# Designing a Minibinder against a PadR N-terminal Domain

The target was the N-terminal domain of a PadR-type transcription regulator from Bacillota. PadR proteins are bacterial transcription regulators, and this domain is typically the part that binds DNA. Every structure and every outcome below was computed, not measured, so whether any of these designs really binds remained unknown.

Target sequence: MPREQFQNLTEPMYYILISLIEERCGVDIMASVEEISKGRVKVGPGTLYALLGRFEKEGIIRETEVVGRKRSYIITNKGLEILKDEYNRLILLVEDGKSFLGGYNNGIGK

The binder was a minibinder of 68 residues, and its first version served as the first lead.

Starting binder sequence: SVRALFEELQRLIRDDADLDLIYPAFGEFMDAKFEARATGSGEPPAVLEDMSRRAQREFMEWLHRPPQ

The predicted pose of the binder on its target:
Amino acid sequence: MPREQFQNLTEPMYYILISLIEERCGVDIMASVEEISKGRVKVGPGTLYALLGRFEKEGIIRETEVVGRKRSYIITNKGLEILKDEYNRLILLVEDGKSFLGGYNNGIGK
Amino acid sequence: SVRALFEELQRLIRDDADLDLIYPAFGEFMDAKFEARATGSGEPPAVLEDMSRRAQREFMEWLHRPPQ
């Protein structure tokens, strides 16, 4: 399978990229993902650093600086476009699902 | 192989190699482990998970060592 092809973001990928709208090192990314997701998503070092390597190879993030042994990263313009596209895709999924899942009672004429 | 990548990562960490070698080695090991788990190829799952836990612990310990 061509792993360099852009596909829908997995949930960890989504939160990692959100966390990298600001410059962060890997330890801070793990903390940020857990905080942003309210504990629903936790990313361990193995998954994180494998994904960071893939994102960097694809130009989705870039290294900004190294302090001691810690590399910091930030999202690129390409990465931000991917993130925005995924956000919009999720909005459409929610909108498409509303009428079938019965989550809306249109109380306006009630 | 997953084991060869694990052993290379351990060697690089033991030698306190340049971080430009250690970071990719960790990522490559983890990618290979994920692939082996997904395909059922190579080492048994319990062995793969043991190597993974050890690699993650050793990488994080290396990452947090004080600079010299």

The site on the target combined three kinds of surface. Its helices offered a largely nonpolar patch (V27, M30, P45, G46, T47, Y49 and A50) with the charged R54 nearby. Its strands contributed E63, V66, K70, R71 and Y73, and the loop between them supplied G68 and R69. The binder therefore faced a greasy region beside a strongly positive one.

In the model, the binder met this site with its helices 2 and 3 and two loops. On helix 2, L19, D20 and Y23 faced the target's strands and loop, while F26, M30, D31 and F34 faced its helices. On helix 3, Q56, F59 and M60 lay against the target's helices, and W62 and L63 reached R69. In the loops, D16 formed a salt bridge with the target's R69, and R65 and P66 made backbone hydrogen bonds to it.

Each variant below was built on the current lead and compared with it.

## 1. Q to A at position 56, L to K at position 63

Both changes fell on the binder's helix 3. Q56 packed on the target's G46 and used its side chain to hydrogen bond to that residue's backbone. L63 packed on the target's R69 and K70.

The variant ranked far worse by the model, and the lead stayed in place. The prediction gave no trustworthy placement for the altered residues, so no new contacts can be described. One likely factor is that lysine put a positive charge beside two positive target residues, but the alanine may have mattered as much.

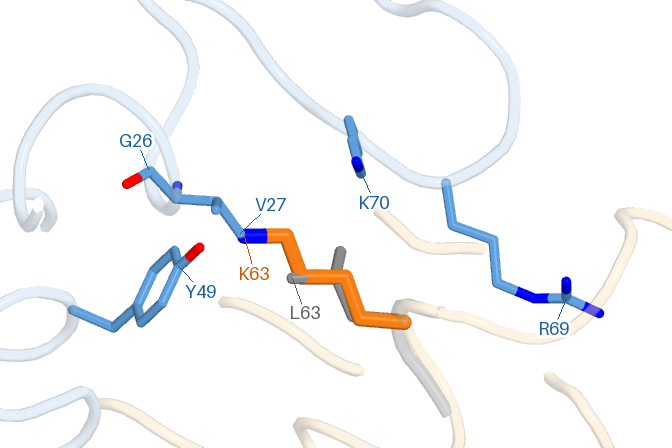
Close-up of L63K laid onto the earlier design's pose, near target residues V27, Y49, R69 and K70, with the old side chain gray, the new one orange and the target's residues blue. Each close-up shows one of several predicted models, with close polar atoms joined by dashes; the text counts only contacts that most of the models share.

## 2. Q to M at position 56, L to Y at position 63

The same two binder positions changed again, this time to a long nonpolar side chain and a large aromatic one. The contacts at stake were the same: Q56 with the target's G46, and L63 with its R69 and K70.

The calculation strongly disfavored this pair, and the current lead was kept. Once more the model could not place the new residues reliably. Methionine, like alanine, cannot replace glutamine's side-chain hydrogen bond, which may have contributed. The two changes were not separated.

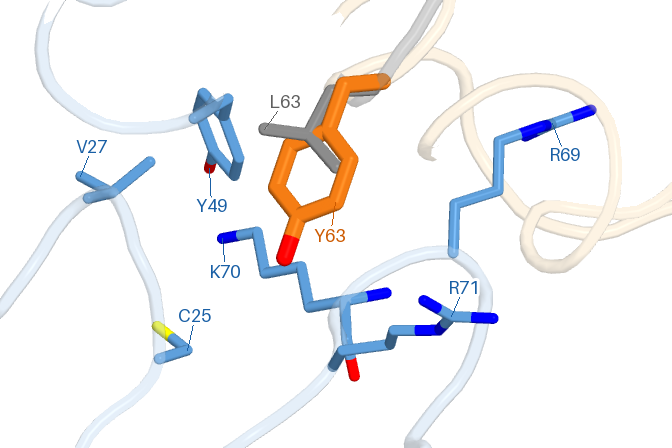
Close-up of L63Y laid onto the earlier design's pose, near target residues V27, Y49, R69, K70 and R71.

## 3. D to G at position 16, Y to F at position 23

D16 sat in a binder loop and formed a salt bridge with the target's R69. Y23, on helix 2, packed on the target's Y49 and R71, and its side chain hydrogen bonded to the backbone of R69 and R71.

The predicted effect was strongly negative, so the lead did not change. No dependable pose emerged from which to read new contacts. Glycine has no charge to pair with arginine, and phenylalanine lacks tyrosine's hydroxyl. Either loss could plausibly have hurt, and this variant cannot say which did.

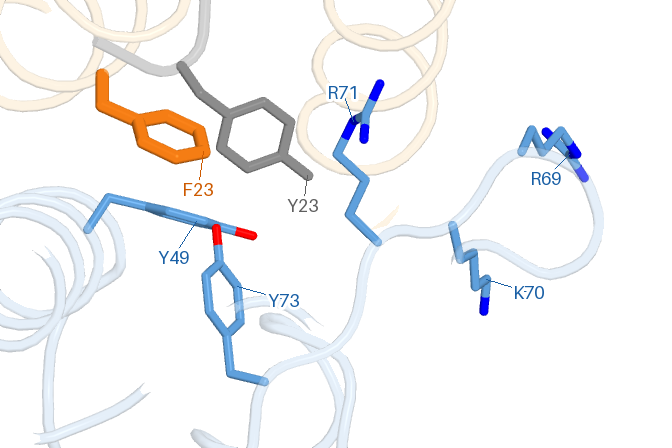
Close-up of Y23F with target residues Y49, R69, K70, R71 and Y73.

## 4. D to E at position 31, H to E at position 64

D31 lay on the binder's helix 2 and formed a salt bridge with the target's R54. H64, on helix 3, made only marginal contact with the target's V27 and K70.

This variant outperformed the lead in silico and became the current lead, so both changes were carried forward. E31 kept the salt bridge with R54 and also packed on the target's A50, while E64 had no steady contact with the target. Glutamate's extra length, with the same charge, may explain the added contact at position 31. How much each change contributed was not resolved.

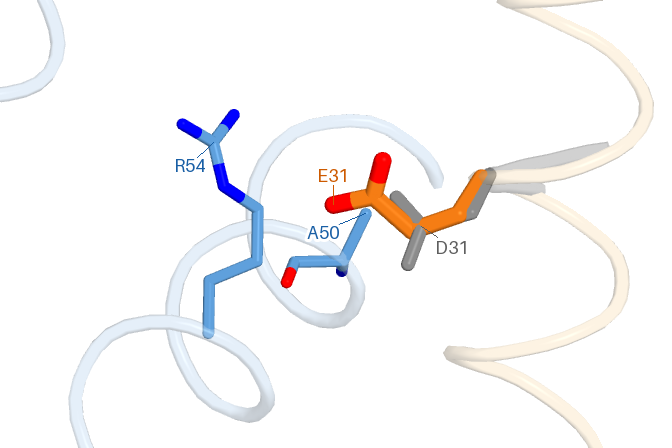
Close-up of D31E with target residues A50 and R54.

## 5. D to L at position 16, F to Q at position 59

D16 held its salt bridge with the target's R69. F59, on helix 3, packed on the target's Y49.

By the model, the variant was far less likely to bind, and the lead was retained. Its predicted interface was too uncertain to interpret. Leucine removed the negative charge facing R69, as glycine had, while glutamine replaced an aromatic ring with a polar chain. Both are reasonable suspects, but they were tested together.

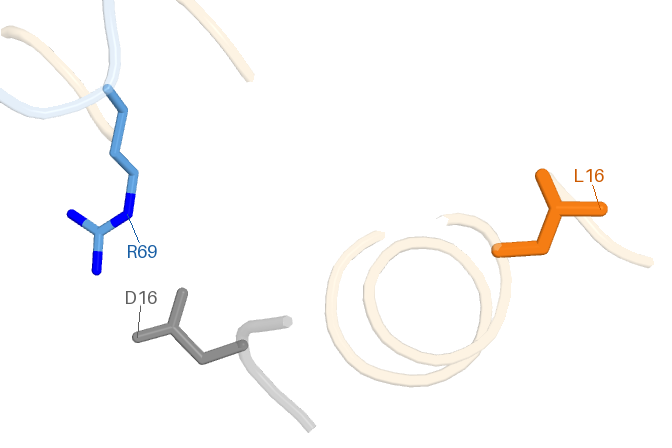
Close-up of D16L laid onto the earlier design's pose, near target residue R69.

## 6. F to M at position 26

This was a single change on helix 2. F26 packed on three target residues: P45, G46 and Y49.

The calculation neither favored nor disfavored it to any clear degree, and the lead stood. M26 still packed on Y49 but no longer on P45 or G46. Elsewhere, the binder's F34 gained packing on the target's A50, L63 lost its packing on K70, and R65 no longer sat close to the like charge of R69. Methionine is also nonpolar and fairly large, which probably helps explain why the swap was tolerated.

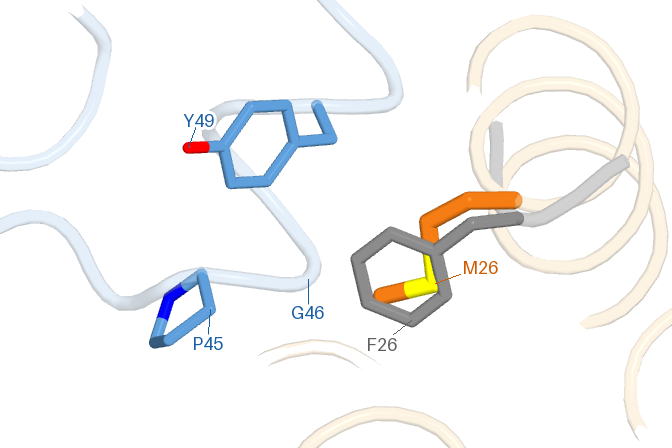
Close-up of F26M with target residues P45, G46 and Y49.

## 7. L to V at position 63

Position 63, on helix 3, now changed alone. L63 packed on the target's R69 and K70.

The variant ranked level with the lead in the computed comparison, and the lead was not replaced. V63 kept its packing on K70 but lost R69, while the binder's F34 gained packing on A50. A shorter side chain that stayed nonpolar seems to have been adequate here.

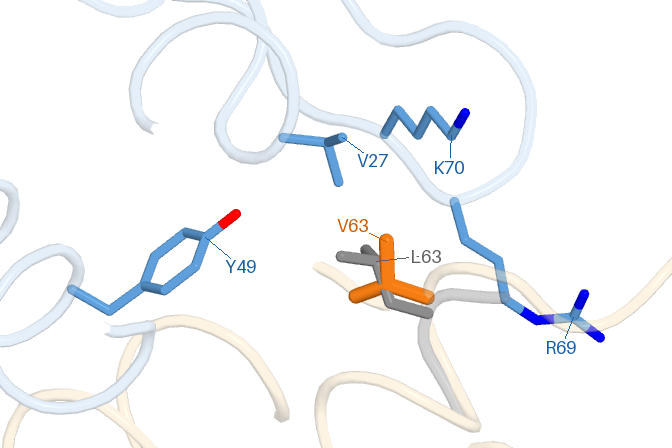
Close-up of L63V with target residues V27, Y49, R69 and K70.

## 8. L to S at position 19

L19 lay near the start of helix 2 and packed on the target's V66, R69 and R71. Serine is smaller and polar.

This variant underperformed the lead in silico, a plain loss though not among the largest, and the lead remained. S19 made a hydrogen bond to R71 in place of the packing. The binder's D20 also no longer sat close to the target's E63, which relieved a like-charge contact. The likeliest reason for the drop is the lost nonpolar surface, which one hydrogen bond did not make up for.

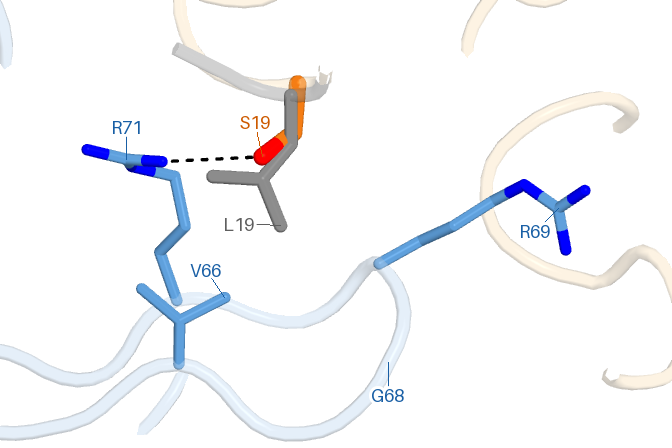
Close-up of L19S with target residues V66, G68, R69 and R71.

## 9. E to Q at position 31

The lead's E31 packed on the target's A50 and formed a salt bridge with R54. Glutamine has nearly the same size and shape but no charge.

The predicted effect was close to neutral, and the lead kept E31. Q31 packed on R54 without a salt bridge, and the binder's F34 took up packing on A50. It appears that the charge pairing at this position added little, provided a side chain of similar size stayed against R54.

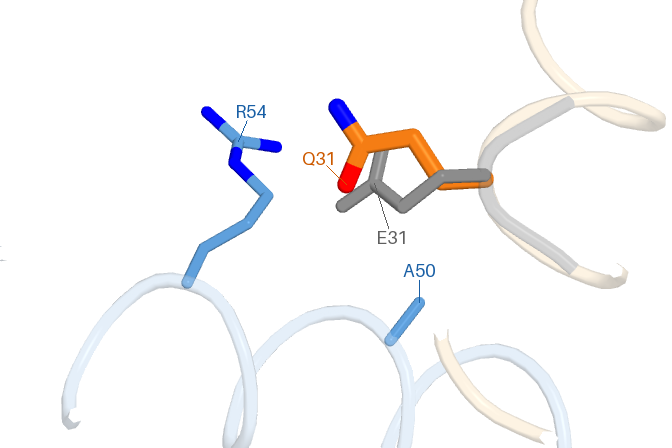
Close-up of E31Q with target residues A50 and R54.

## 10. F to Y at position 59, R to Q at position 65

F59 packed on the target's Y49. R65, in the loop after helix 3, packed on the target's R69 and made a backbone hydrogen bond to it, although the two positive charges lay close together.

The model ranked this variant far worse, and the lead was unchanged. Neither new residue could be placed with confidence. The swap at position 65 removed a like-charge contact, so the result is not explained by charge there. Tyrosine's added hydroxyl may have suited the space beside Y49 poorly, but that remains a guess.

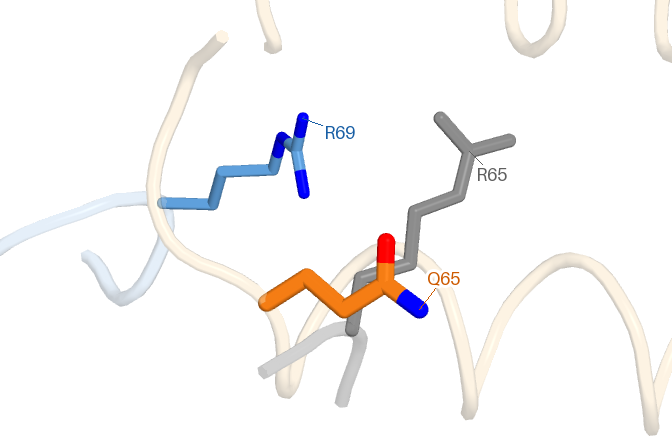
Close-up of R65Q with target residue R69.

## 11. E to M at position 31, F to Y at position 59

E31 held its contacts with the target's A50 and R54, and F59 packed on Y49. Here methionine replaced the charged residue, and tyrosine again replaced phenylalanine.

The calculation heavily disfavored the pair, leaving the lead as it was. The pose was again unreliable. Position 31 had tolerated losing its charge when glutamine was used, so charge loss alone seems an insufficient explanation. Whether methionine, tyrosine or the combination was at fault stayed open.

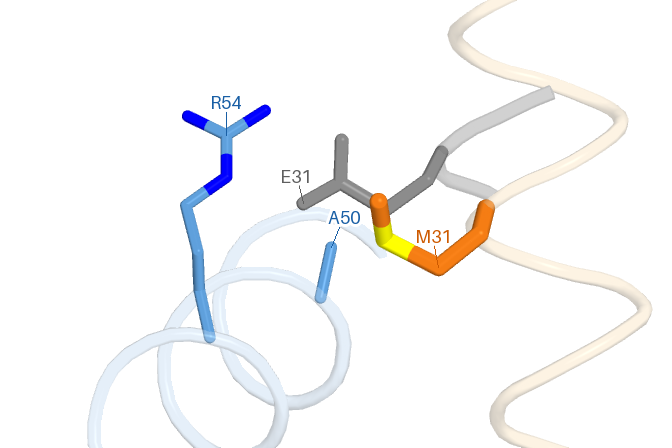
Close-up of E31M with target residues A50 and R54.

## 12. F to L at position 59, P to Q at position 66

F59 packed on the target's Y49. P66, in the loop after helix 3, made only slight side-chain contact with R69.

In silico, the variant fell far behind the lead, which was kept. The model did not settle on a credible arrangement. Leucine is nonpolar but not aromatic, so losing the ring facing Y49 is a possible cause. The change at P66 could not be ruled out.

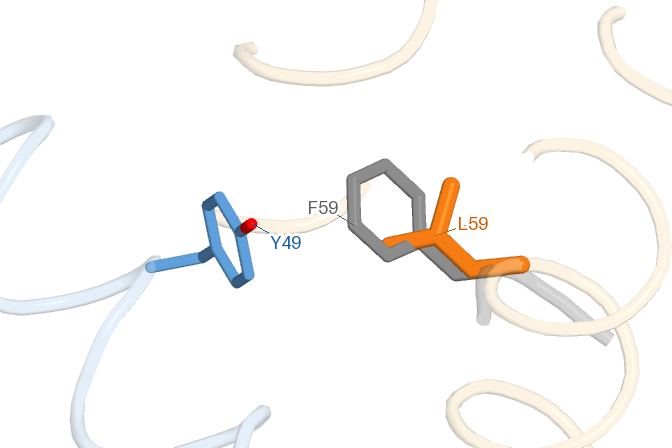
Close-up of F59L laid onto the earlier design's pose, near target residue Y49.

## 13. M to R at position 60

M60, on helix 3, packed on the target's P45. This single change put a long, positively charged side chain there.

The predicted effect was negative by a wide margin, and the lead held. R60 found no steady contact with the target, and the binder's E31 lost its packing on A50. Because nothing else was changed, the drop can be assigned to this position. A charged group was probably a poor match for a nonpolar patch.

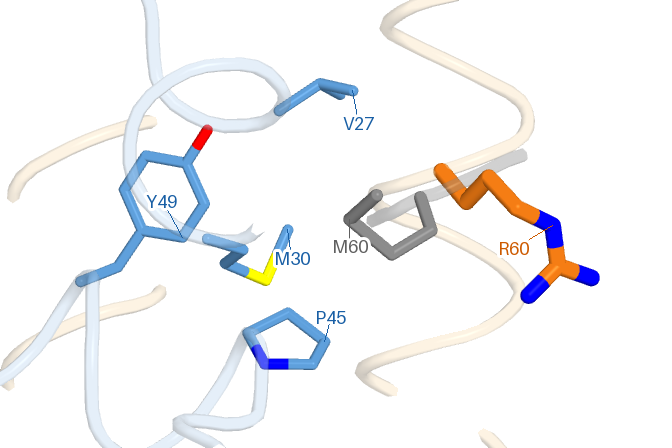
Close-up of M60R with target residues V27, M30, P45 and Y49.

## 14. L to D at position 19, Y to E at position 23

Both changes were on helix 2. L19 packed on the target's V66, R69 and R71. Y23 packed on Y49 and R71 and hydrogen bonded to the backbone of R69 and R71.

The model judged this variant far less likely to bind, and the lead stayed. D19 packed on R69 and formed a salt bridge with it. E23 still packed on Y49 and R71 and hydrogen bonded to the target's Y73, but lost both bonds to the backbone. F34 gained A50, E31 lost it, and D20 moved away from E63. The added negative charges apparently did not repay the lost nonpolar and aromatic surface.

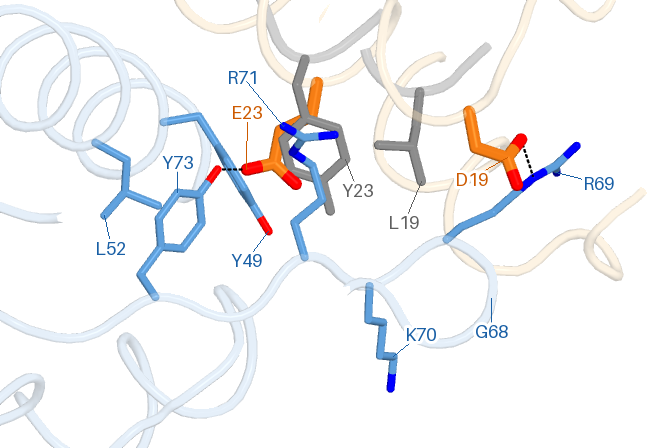
Close-up of L19D and Y23E with target residues Y49, R69, K70, R71 and Y73.

## 15. F to I at position 59, L to Y at position 63

F59 packed on the target's Y49, and L63 on R69 and K70. Isoleucine kept position 59 nonpolar without a ring, while tyrosine enlarged position 63.

The pair was far out of favor in the calculation, and the lead remained. No contacts could be read with confidence. Isoleucine, like leucine, cannot offer an aromatic face to Y49, although the bulkier residue at position 63 may have shared the blame.

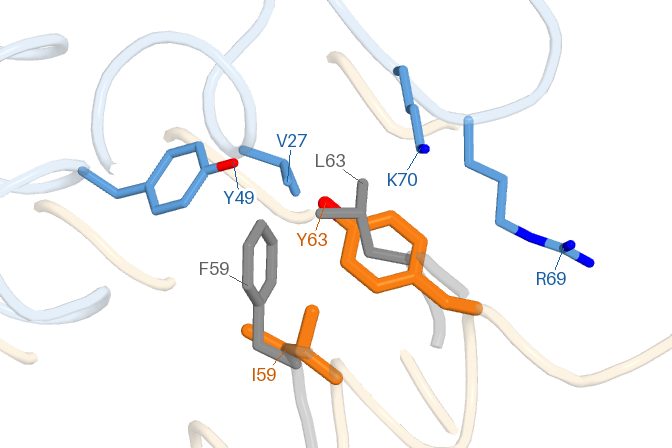
Close-up of F59I and L63Y laid onto the earlier design's pose, near target residues V27, Y49, R69 and K70.

## 16. Y to W at position 23, Q to E at position 56

Y23 combined packing on the target's Y49 and R71 with hydrogen bonds to the backbone of R69 and R71. Q56 packed on G46 and hydrogen bonded to its backbone.

This variant also ranked far worse by prediction, so the lead was untouched. The modelled interface was not dependable. Tryptophan is aromatic but lacks tyrosine's hydroxyl, as phenylalanine does, which may have cost the backbone hydrogen bonds. The new charge at position 56 was an equally open possibility.

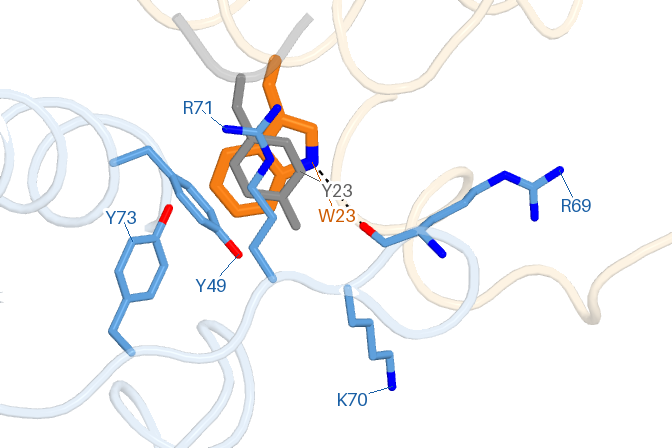
Close-up of Y23W with target residues Y49, R69, K70, R71 and Y73.

## 17. K to F at position 33

K33 lay on helix 2 without steady contact with the target. The change exchanged a positive, flexible side chain for a nonpolar aromatic one.

The calculation favored the variant, which became the current lead with F33 carried forward. F33 made no steady contact with the target either. The listed contacts therefore do not explain the gain, and its cause was left open.

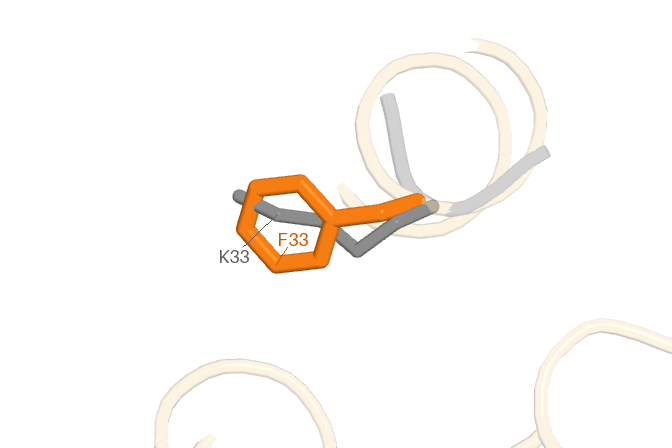
Close-up of K33F, where no target residue is close enough to be drawn.

## 18. F to H at position 34, L to Q at position 63

F34, on helix 2, packed on the target's G46 and T47, and L63 packed on R69 and K70. Both replacements were more polar.

The variant underperformed severely in silico, and the lead was kept. H34 made only weak contact with G46, T47 and A50. Q63 formed a hydrogen bond to the target's Y49, and the binder's R65 no longer sat close to R69's like charge. The loss of nonpolar packing at one or both positions is the likeliest reason.

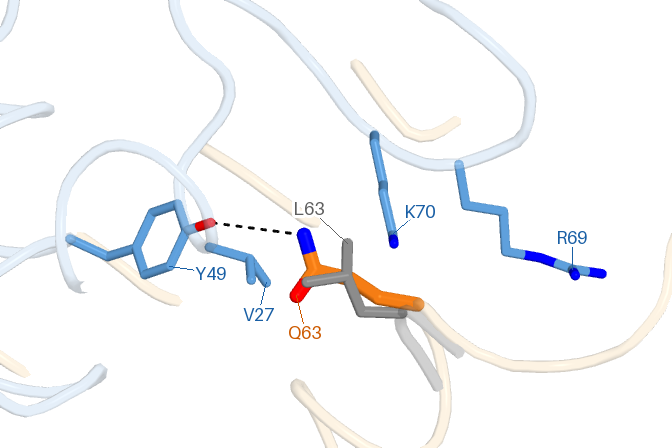
Close-up of L63Q with target residues V27, Y49, R69 and K70.

## 19. M to L at position 60, R to Q at position 65

In the lead, M60 packed on the target's M30 and P45. R65 packed on R69 and made a backbone hydrogen bond to it, despite the nearby like charge.

The variant ranked worse by the model, a plain step down, and did not replace the lead. L60 kept P45 but lost M30. Q65 kept the backbone hydrogen bond and added one from its side chain to R69. W62 gained a backbone hydrogen bond to R69, while P66 lost its own. The hydrogen bonds roughly balanced, so the smaller nonpolar contact at position 60 is a plausible reason, though not an isolated one.

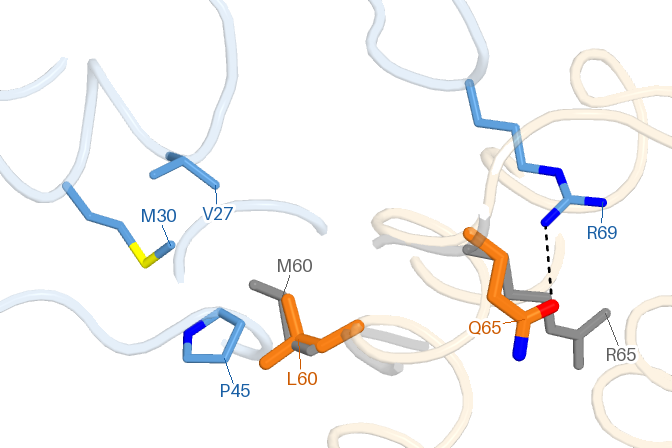
Close-up of M60L and R65Q with target residues V27, M30, P45 and R69.

## The best design

The overall best was the lead from variant 17. It differed from the starting binder by three changes: D to E at position 31, K to F at position 33, and H to E at position 64. It was predicted to bind far better than the start, with a confident modelled interface.

Final binder sequence: SVRALFEELQRLIRDDADLDLIYPAFGEFMEAFFEARATGSGEPPAVLEDMSRRAQREFMEWLERPPQ

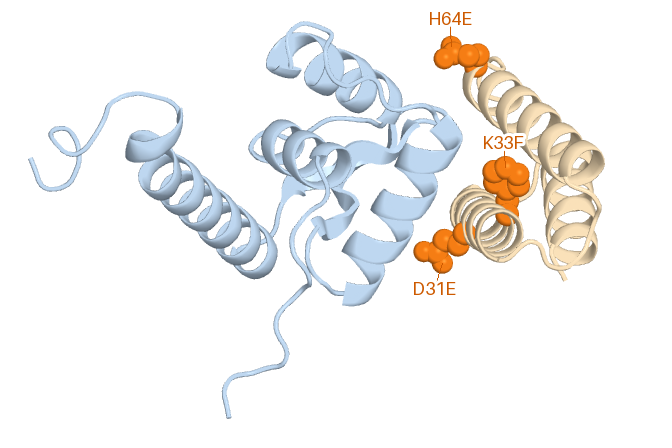
The whole final complex, with the target pale blue, the binder pale orange and the side chains that differ from the start as orange spheres.

## What this target wants from a binder

The predictions favored a nonpolar core against the target's helices, bordered by polar and negative groups facing its arginines.

Within that core, position 60 gave the clearest lesson: methionine suited the patch around M30 and P45, and arginine alone was strongly disfavored. Position 26 accepted either phenylalanine or methionine. Position 59 favored phenylalanine against Y49, since glutamine, tyrosine, leucine and isoleucine all accompanied large losses, but always beside another change. Phenylalanine at position 34 carries similar doubt.

Near the positive strands, position 19 favored leucine over serine, and aspartate also fared badly in a pair. Position 63 tolerated valine, while lysine, tyrosine and glutamine appeared only in losing pairs. Tyrosine at position 23 offered both a ring and a hydroxyl, and no tested substitute matched it, though none was tried alone. Aspartate at position 16 and glutamine at position 56 also looked worth keeping, with the same reservation.

Position 31 was more forgiving: glutamate and glutamine scored alike. F33 helped without touching the target, a reminder that contacts do not explain every gain. D20, M30 and W62 were never changed, so their importance was inferred from contacts alone.

The predictions advised against placing charge on the nonpolar patch, and against trading nonpolar packing for a lone hydrogen bond or salt bridge.